The target is a DUF3850 domain-containing protein from Ruminococcus.

Target sequence: MKTHNLKLSIDFCDAVLSGEKTFEVRKNDRGFQTGDLIRFIPTDGTSYRSSDGTVREHAKHEISGHTYKITYILNGWGIKNGYVVLGIKEYRQTEEVKHGDWLKPGNDPIDNKQWICSECKGLTETAYYCGHCYYNYCPNCGTRMDGVANG

Starting binder: QNVSAKPLEYPINLKENTLTVVDKQSGQKVVLNADQIRKVLMLVGGLSESELSQMSDYEVVDKLDDMALEEPKEMGKRMAQMADQIFALAQ

In silico complex, binder last:
């Protein structure tokens, strides 16, 4: 999985951000693959460059704070050789914090190190016995193990 | 002998397909069109005349801009090293 930094004309930024424009026609010069990510660099077609390596884009747009995923890659069908159409969808790694409890497997009382996450039912072992599981998060699903109801 | 690198500014305009090159010390300034930019790409970008002849004017200028964006320090170094040749292209 790679993240591609691609220029995007300021004229298209609103349509891509709103979800109306769900595709990009691009030179296939960077090894695009389905599942790769895109971060757009808004541009108005003008730039500032310096020999010391300073670069400046003149355009600014909210889209630069958003990430997109390549969901599909199309070539052929009259598309110019060396170009592809990239199907894109906004990619958000939004994580709701789940809350749960550690449970014991079965009815057996104590002297094992096994615990079950209430949310994913995953089995986990502690390094030693202590009568409770001191892991603050489930290693399988990331649930916060504090017993607070998800709300 | 190594030629001294000249500190440059080289803004790119994709709407007009131009490259402006400014010597930061003297203020000397030239504006290069797409045909002259093809020659810049041969000097600093390692592209062949054959490759460049197959590209539209916009594609040529966009290629220079992409290289400068992707490798700004290396492209800046190459531009400064070739400054005398680049200024000569405007004559």
């Amino acid at each position: 999985m790679k993240t591609h930094n691609l220029k995007l004309s300021i004229d298209f930024c609103d349509a891509v951000l709103s979800g109306e424009k769900t595709f990009e026609v691009r030179k296939n010069d960077r090894g695009f693959q389905t599942g790769d990510l895109i971060r757009f660099i808004p541009t108005d077609g003008t730039s500032y460059r310096s020999s010391d390596g300073t670069v400046r884009e003149h355009a600014k747009h909210e889209i630069s704070g958003h990430t997109y995923k390549i969901t599909y890659i199309l070539n052929g069908w009259g598309i110019k050789n060396g170009y592809v159409v990239l199907g894109i969808k906004e990619y958000r790694q939004t994580e709701e914090v789940k809350h749960g409890d550690w449970l014991k497997p079965g009815n057996d009382p104590i002297d094992n190190k096994q615990w079950i996450c209430s949310e994913c039912k995953g089995l986990t072992e502690t390094a030693y016995y202590c009568g409770h599981c001191y892991y603050n998060y489930c290693p399988n699903c990331g649930t916060r193990m504090d017993g607070v109801a998800n709300g | 002998q190594n030629v001294s690198a000249k500190p440059l500014e080289y803004p790119i305009n994709l709407k007009e397909n131009t490259l402006t090159v400014v010597d930061k010390q003297s203020g000397q300034k030239v504006v290069l069109n797409a045909d002259q930019i093809r020659k810049v790409l041969m000097l600093v970008g390692g592209l062949s005349e054959s490759e460049l002849s197959q590209m539209s004017d916009y594609e040529v200028v966009d290629k220079l801009d992409d290289m400068a964006l992707e490798e700004p320090k290396e492209m800046g170094k190459r531009m400064a090293q070739m400054a005398d040749q680049i200024f000569a292209l405007a004559q």

Every structure and every change in binding described here is a computed prediction, not a measurement.

The first variant combines Glu59→Trp, Ala68→Lys and Leu69→Val, all on the binder's third helix. Glu59 forms a salt bridge with target Lys80 and a hydrogen bond to target Tyr83, while Ala68 and Leu69 rest on target Arg49 and Lys7, respectively. Predicted affinity falls sharply, so the starting design remains the template. The variant cannot be placed reliably on the target, leaving no new contacts to inspect. Removing an acid and adding a lysine may both be unwelcome opposite these basic residues.

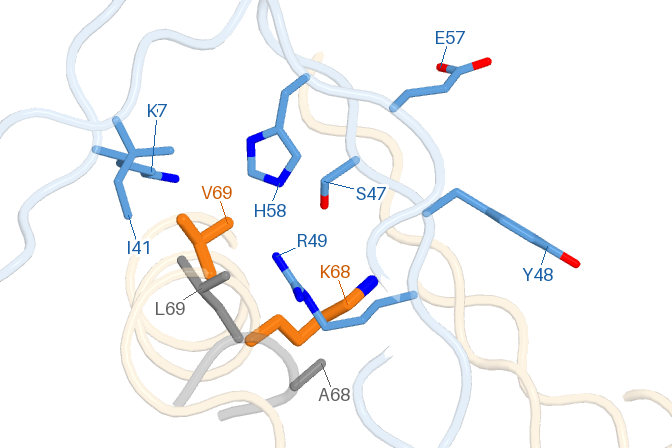
Leu69→Val and Ala68→Lys near target Lys7, Ile41 and Arg49, with old side chains gray, new ones orange and target residues blue. Dashes in these pictures mark polar contacts in a single prediction; the text follows the consensus of the predictions, so the two can differ.

Next come Pro7→Tyr, Glu9→Phe and Asp62→Gln. The binder's Pro7, in a loop, grazes target Ser51; Glu9, on the first strand, lies against target Tyr48 and hydrogen-bonds to it; and Asp62, on the third helix, pairs with target Lys7. This variant is predicted to bind much more weakly. Its position is too uncertain to interpret, though giving up the acids' polar contacts is a plausible cost.

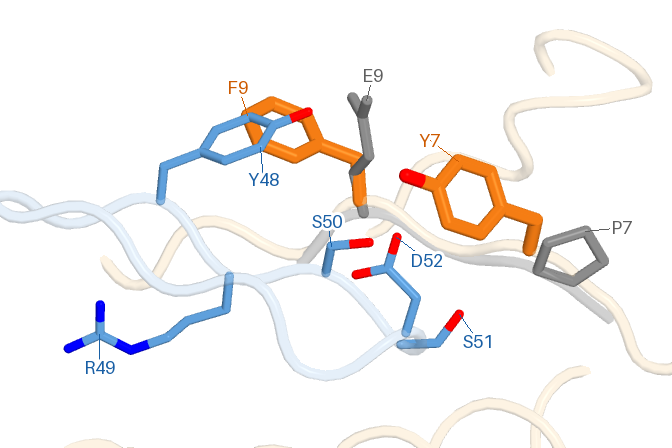
Glu9→Phe and Pro7→Tyr, laid onto the earlier design's pose, beside target Tyr48 and Ser51.

Asn13→Gln lengthens a strand residue that brushes target Gly45 and Thr46, and Ala68→Gly removes the methyl group resting on target Arg49. The pair is predicted to be harmful. Gln13 stays peripheral, and Gly68 only skims target Arg49 and Val55. The backbone of binder Asp65 gains a hydrogen bond to target Arg49, but binder Glu70 loses its salt bridge to target Arg30 and binder Pro72 leaves target Val55. Those losses may outweigh the gain.

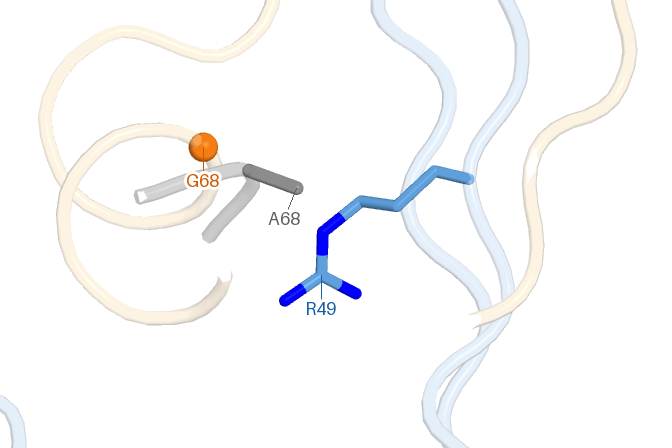
Ala68→Gly beside target Arg49.

Ala68→Gly appears again, now with Pro7→Glu, next to target Ser51, and Asp65→Ser. From the third helix, Asp65 makes salt bridges to target Lys7 and Arg49 and a hydrogen bond to target Ser47. Predicted affinity rises, and this variant becomes the template. Ser65 hydrogen-bonds to target Lys7 and Arg49, with its backbone also engaging Arg49, while Glu7 remains marginal. Perhaps a compact serine, with glycine a turn away, lets that arginine settle against the helix, although no substitution is tested alone.

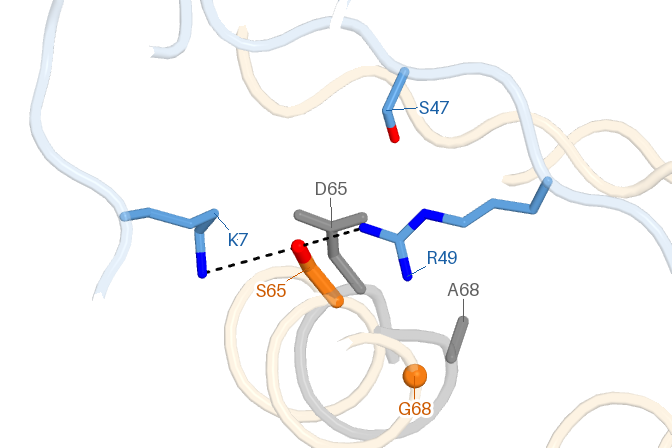
Asp65→Ser and Ala68→Gly with target Lys7, Ser47 and Arg49.

On this template, Ser65→Gly removes that hydroxyl, and Asp66→Tyr replaces an acid that bridges target Lys7 and Arg30 while lying near target Asp29. The predicted result is far weaker binding. Gly65 keeps only the backbone hydrogen bond to target Arg49, and Tyr66 leans on target Lys7. Binder Lys6 and Asn13 pick up contacts with target Ser51 and Thr46, but these apparently cannot replace the polar bonds to the basic patch.

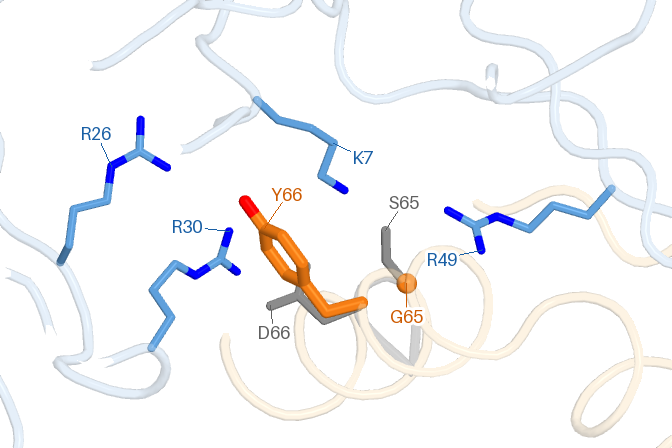
Asp66→Tyr and Ser65→Gly near target Lys7, Arg30 and Arg49, with the old binder laid onto the new pose.

Another variant carries Leu14→Glu, Asp66→Gly and Leu69→Lys. Leu14, in the loop after the strand, touches target Lys7 and Gly45; Asp66 pairs with target Lys7 and Arg30; and Leu69 sits against target Lys7, Ile41 and Val55. Together the substitutions are predicted to be very harmful. Glu14 retains just a backbone bond to target Gly45, Gly66 makes no lasting contact, and Lys69 reaches target Tyr128 but lies close to target Lys7 and Arg49. Binder Asp62 and Glu70 also lose their salt bridges. Repulsion and lost charge pairing probably overwhelm a new bridge from binder Lys15 to target Asp11.

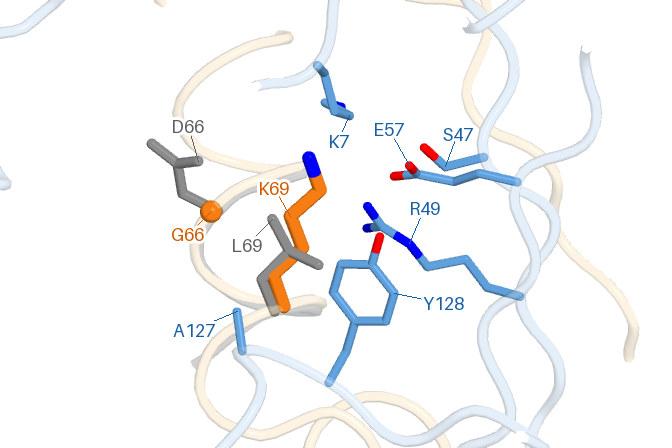
Leu69→Lys and Asp66→Gly near target Lys7, Arg49 and Tyr128, with the old binder laid onto the new pose.

Leu14→Lys changes the same loop leucine, and Lys73→Arg alters a fourth-helix residue at the fringe of target Asp52 and Gly53. Predicted affinity falls steeply. Arg73 is just as peripheral, whereas Lys14 keeps the contacts with target Gly45 but brings a positive charge up to target Lys7. Trading hydrophobic contact for repulsion there is the likelier cause.

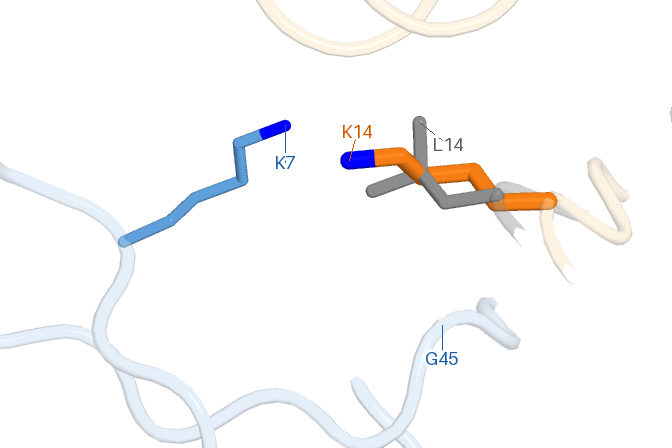
Leu14→Lys beside target Lys7 and Gly45.

Back on the third helix, Leu64→Phe is paired with Glu70→Asp. Leu64 hardly reaches target Arg49, while Glu70 lies along target Arg30 and forms a salt bridge with it. The variant is predicted to bind more tightly, and both substitutions pass into the template. Asp70 preserves the bridge, Phe64 remains at the margin, and binder Leu69 gains contact with target Arg49. The shorter acid may sacrifice less flexibility on binding, or the phenylalanine may adjust how the helix sits.

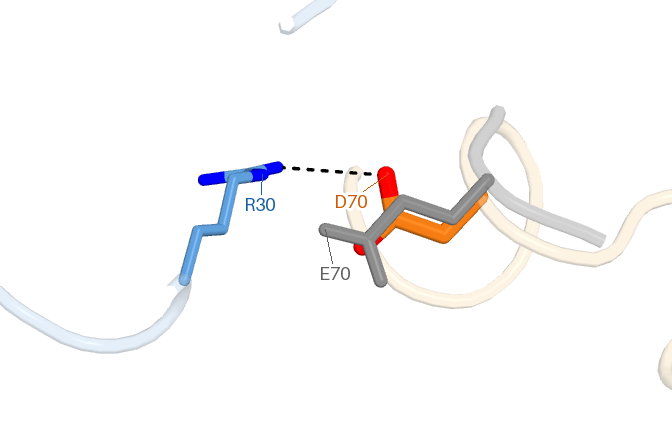
Glu70→Asp opposite target Arg30.

Glu9→Tyr, Leu14→Glu and Asp70→Glu then change residues that contact target Tyr48, Gly45 and Arg30, respectively. There is a large fall in predicted affinity. Tyr9 lies against target Tyr48 without the former hydrogen bond, and Glu70 scarcely meets target Arg30. Glu14 does form a salt bridge with target Lys7, and binder Lys24 bonds to target Ser50. The lost polar contacts may dominate, or position 14 may need a hydrophobic side chain more than a complementary charge.

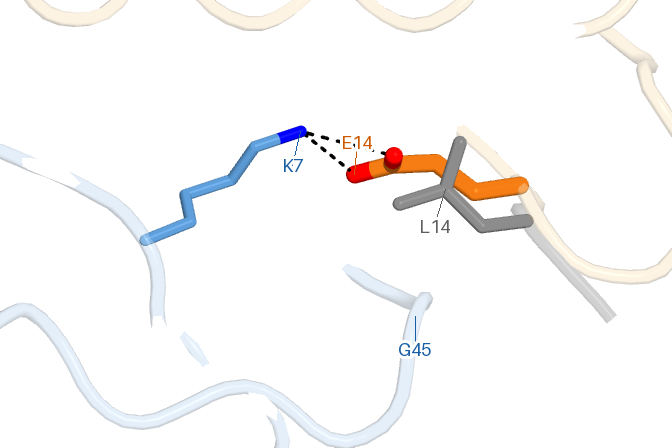
Leu14→Glu beside target Lys7 and Gly45.

Tyr10→Trp and Gly68→Val both add bulk. Tyr10 pairs its backbone with target Arg49 and rests on Arg49 and Ser50, while Gly68 only skims the target. Binding is predicted to be much weaker. Trp10 reproduces the tyrosine's contacts, Val68 presses on target Arg49, and binder Pro72 regains target Val55, but the backbone bond from Ser65 to target Arg49 disappears. Valine may crowd the arginine away from the helix, though a cost from tryptophan cannot be excluded.

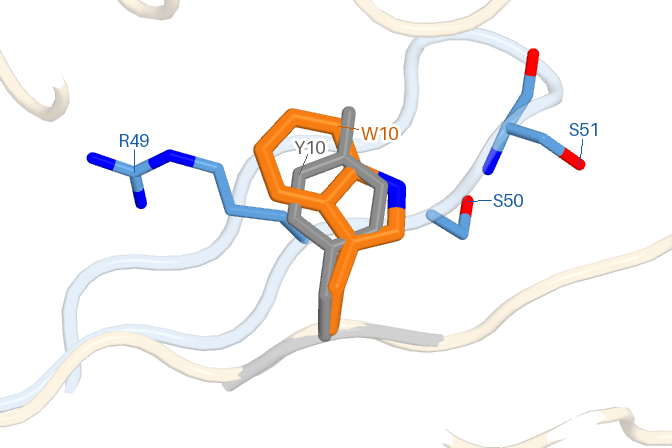
Tyr10→Trp alongside target Arg49, Ser50 and Ser51.

The following variant has Glu9→Tyr, Asp62→Asn and Gly68→Ala. In the template, Glu9 bonds to target Tyr48, Asp62 pairs with target Lys7, and Gly68 lies just off target Arg49. This combination is predicted to be strongly harmful. Tyr9 again touches target Tyr48 without a hydrogen bond, Asn62 offers target Lys7 only a neutral hydrogen bond, and Ala68 meets target Arg49 as binder Leu69 loses it. Weaker charge pairing could explain the drop, despite added contacts with target Ser50, Ser51 and Val55.

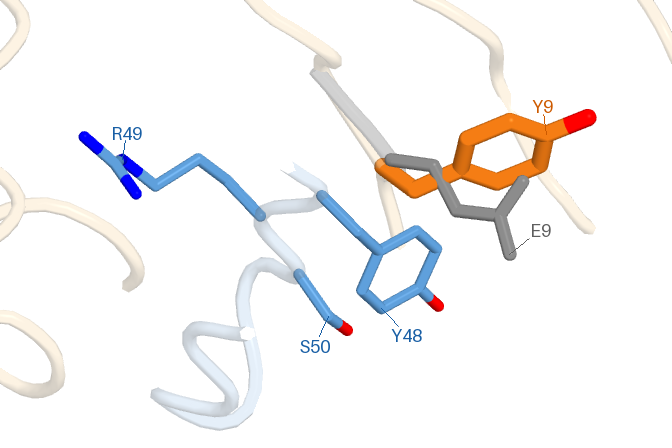
Glu9→Tyr with target Tyr48, Arg49 and Ser50.

Pro11→Ile replaces a strand proline in slight contact with target Ser47 and Arg49, and Leu69→Ile reshapes the side chain lying on target Lys7 and Arg49. The pair is predicted to be helpful, and the variant takes over as the template. Ile11 packs against target Tyr48, and Ile69 fits against target Asn5, Lys7 and Ile41. Binder Glu9 lets go of Tyr48 and binder Glu59 loses its bridge to target Lys80, so those contacts look dispensable here. Isoleucine generally suits a strand better than proline, but improved packing at either site could be responsible.

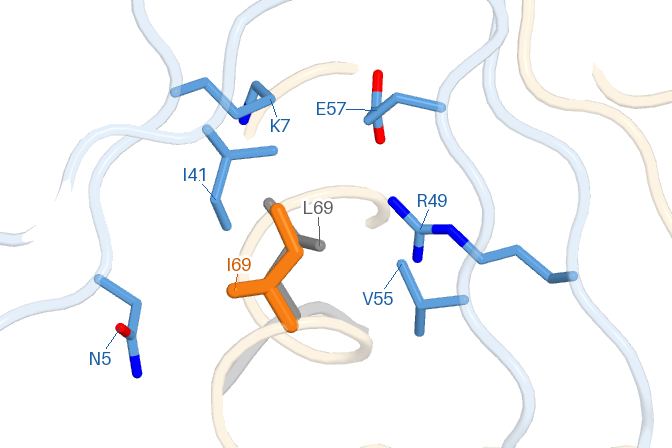
Leu69→Ile among target Asn5, Lys7, Ile41 and Arg49.

Ile11→Leu alters the new contact with target Tyr48, while Ser65→Asp restores the original acid where serine bonds to target Lys7 and Arg49. Predicted affinity falls a long way. Leu11 still touches target Tyr48, and Asp65 recovers its salt bridges and its bond to target Ser47, although its backbone bond to target Arg49 is absent and binder Leu14 comes off target Lys7. Stripping water from the carboxylate may cost more than the bridges repay, and leucine may support the strand less well.

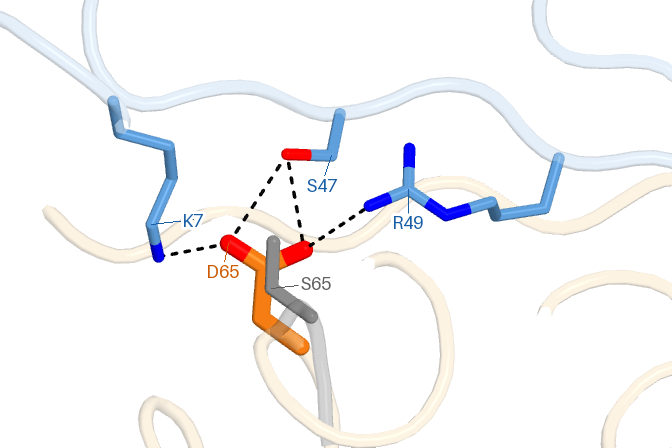
Ser65→Asp with target Lys7, Ser47 and Arg49.

Leu8→Lys, Leu14→Val and Ala80→Arg are tried together. The backbone of Leu8 pairs with target Ser51, Leu14 rests on target Lys7 and Gly45, and Ala80, on the fourth helix, just reaches target Ser51. The variant is predicted to bind far more weakly. No dependable arrangement of the complex emerges, so contacts cannot explain the result; disturbing both ends of the binder's strand is one possibility.

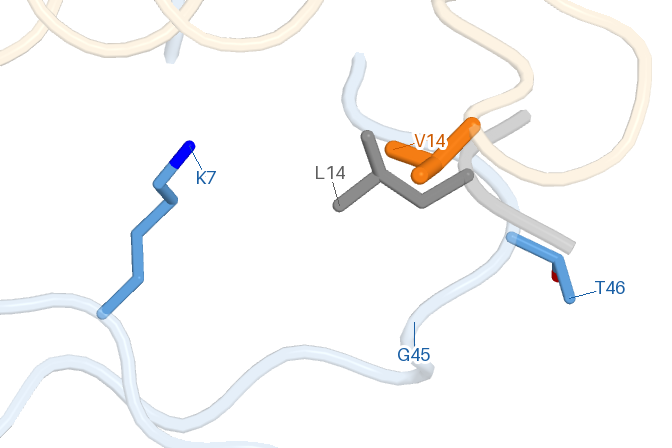
Leu14→Val near target Lys7, Gly45 and Thr46.

Tyr10→Lys replaces the ring lying on target Arg49 and Ser50, and Ser65→Asp again replaces the hydroxyl bonded to target Lys7 and Arg49. Here predicted affinity falls heavily. Lys10 keeps its backbone pairing and contact with target Arg49 but loses Ser50. Asp65 makes its salt bridges and this time retains the backbone bond to target Arg49, so losing that bond cannot explain both aspartate results. A penalty for burying the acid fits both, perhaps compounded here by the missing ring.

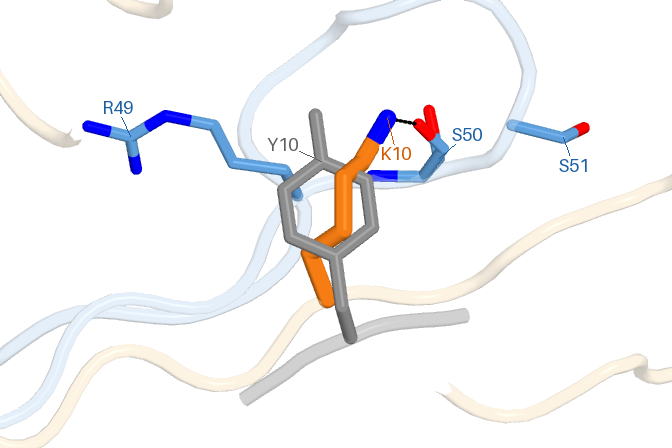
Tyr10→Lys alongside target Arg49, Ser50 and Ser51.

Lys73→Leu and Ala80→Arg change fourth-helix residues that lightly touch the target, the former at Asp52 and Gly53 and the latter at Ser51. Predicted affinity is essentially unchanged, and the template is kept. Leu73 stays peripheral, Arg80 lies against target Ser51 and hydrogen-bonds to its backbone, and binder Glu59 bonds to target Tyr83. These additions may be too exposed to water to yield a net gain.

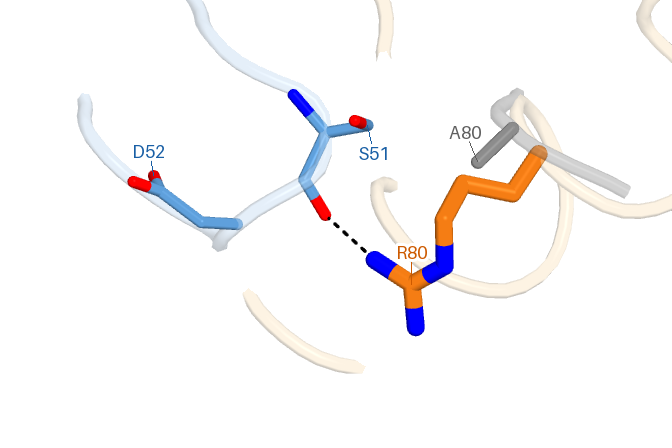
Ala80→Arg beside target Ser51 and Asp52.

The best design overall therefore carries Pro7→Glu, Pro11→Ile, Leu64→Phe, Asp65→Ser, Ala68→Gly, Leu69→Ile and Glu70→Asp. It is predicted to bind much more tightly than the starting binder, and its interface is modelled with confidence.

Final binder: QNVSAKELEYIINLKENTLTVVDKQSGQKVVLNADQIRKVLMLVGGLSESELSQMSDYEVVDKFSDMGIDEPKEMGKRMAQMADQIFALAQ

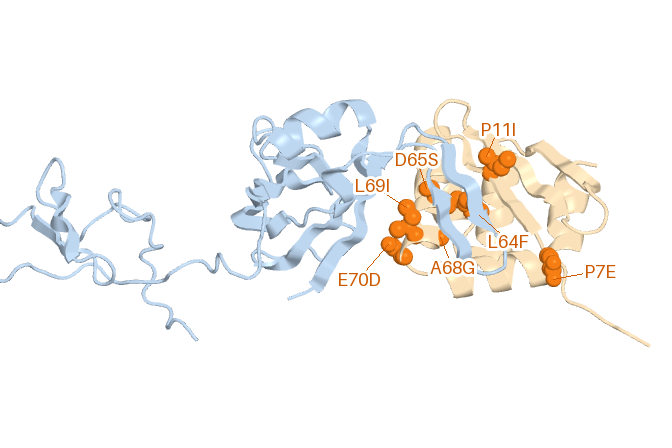
The whole final complex, with the target pale blue, the binder pale orange and side chains that differ from the start as orange spheres.

The predictions favor a binder that pairs with an exposed target strand and lays a helix over the adjoining basic patch. The backbones of binder Leu8, Tyr10, Ile12 and Leu14 bond to target Ser51, Arg49, Ser47 and Gly45, respectively. Along this stretch, the favored side chains supply packing: tyrosine at 10 on target Arg49 and Ser50, isoleucine at 11 on target Tyr48, and leucine at 14 on target Lys7 and Gly45.

On the binder's helix, the predictions favor aspartates at 62, 66 and 70 to meet target Lys7 and Arg30, a small neutral serine at 65 to bond to target Lys7 and Arg49, glycine at 68 alongside that serine, and hydrophobic isoleucine at 69 against target Asn5, Lys7 and Ile41. They disfavor variants that remove the acids at 62 or 66, put a charge at 14 or lysine at 69, replace Tyr10, or, once Ser65 is present, enlarge Gly68 or restore Asp65. Because the substitutions always come in groups, each preference is an inference, but added salt bridges alone are no guarantee of higher predicted affinity.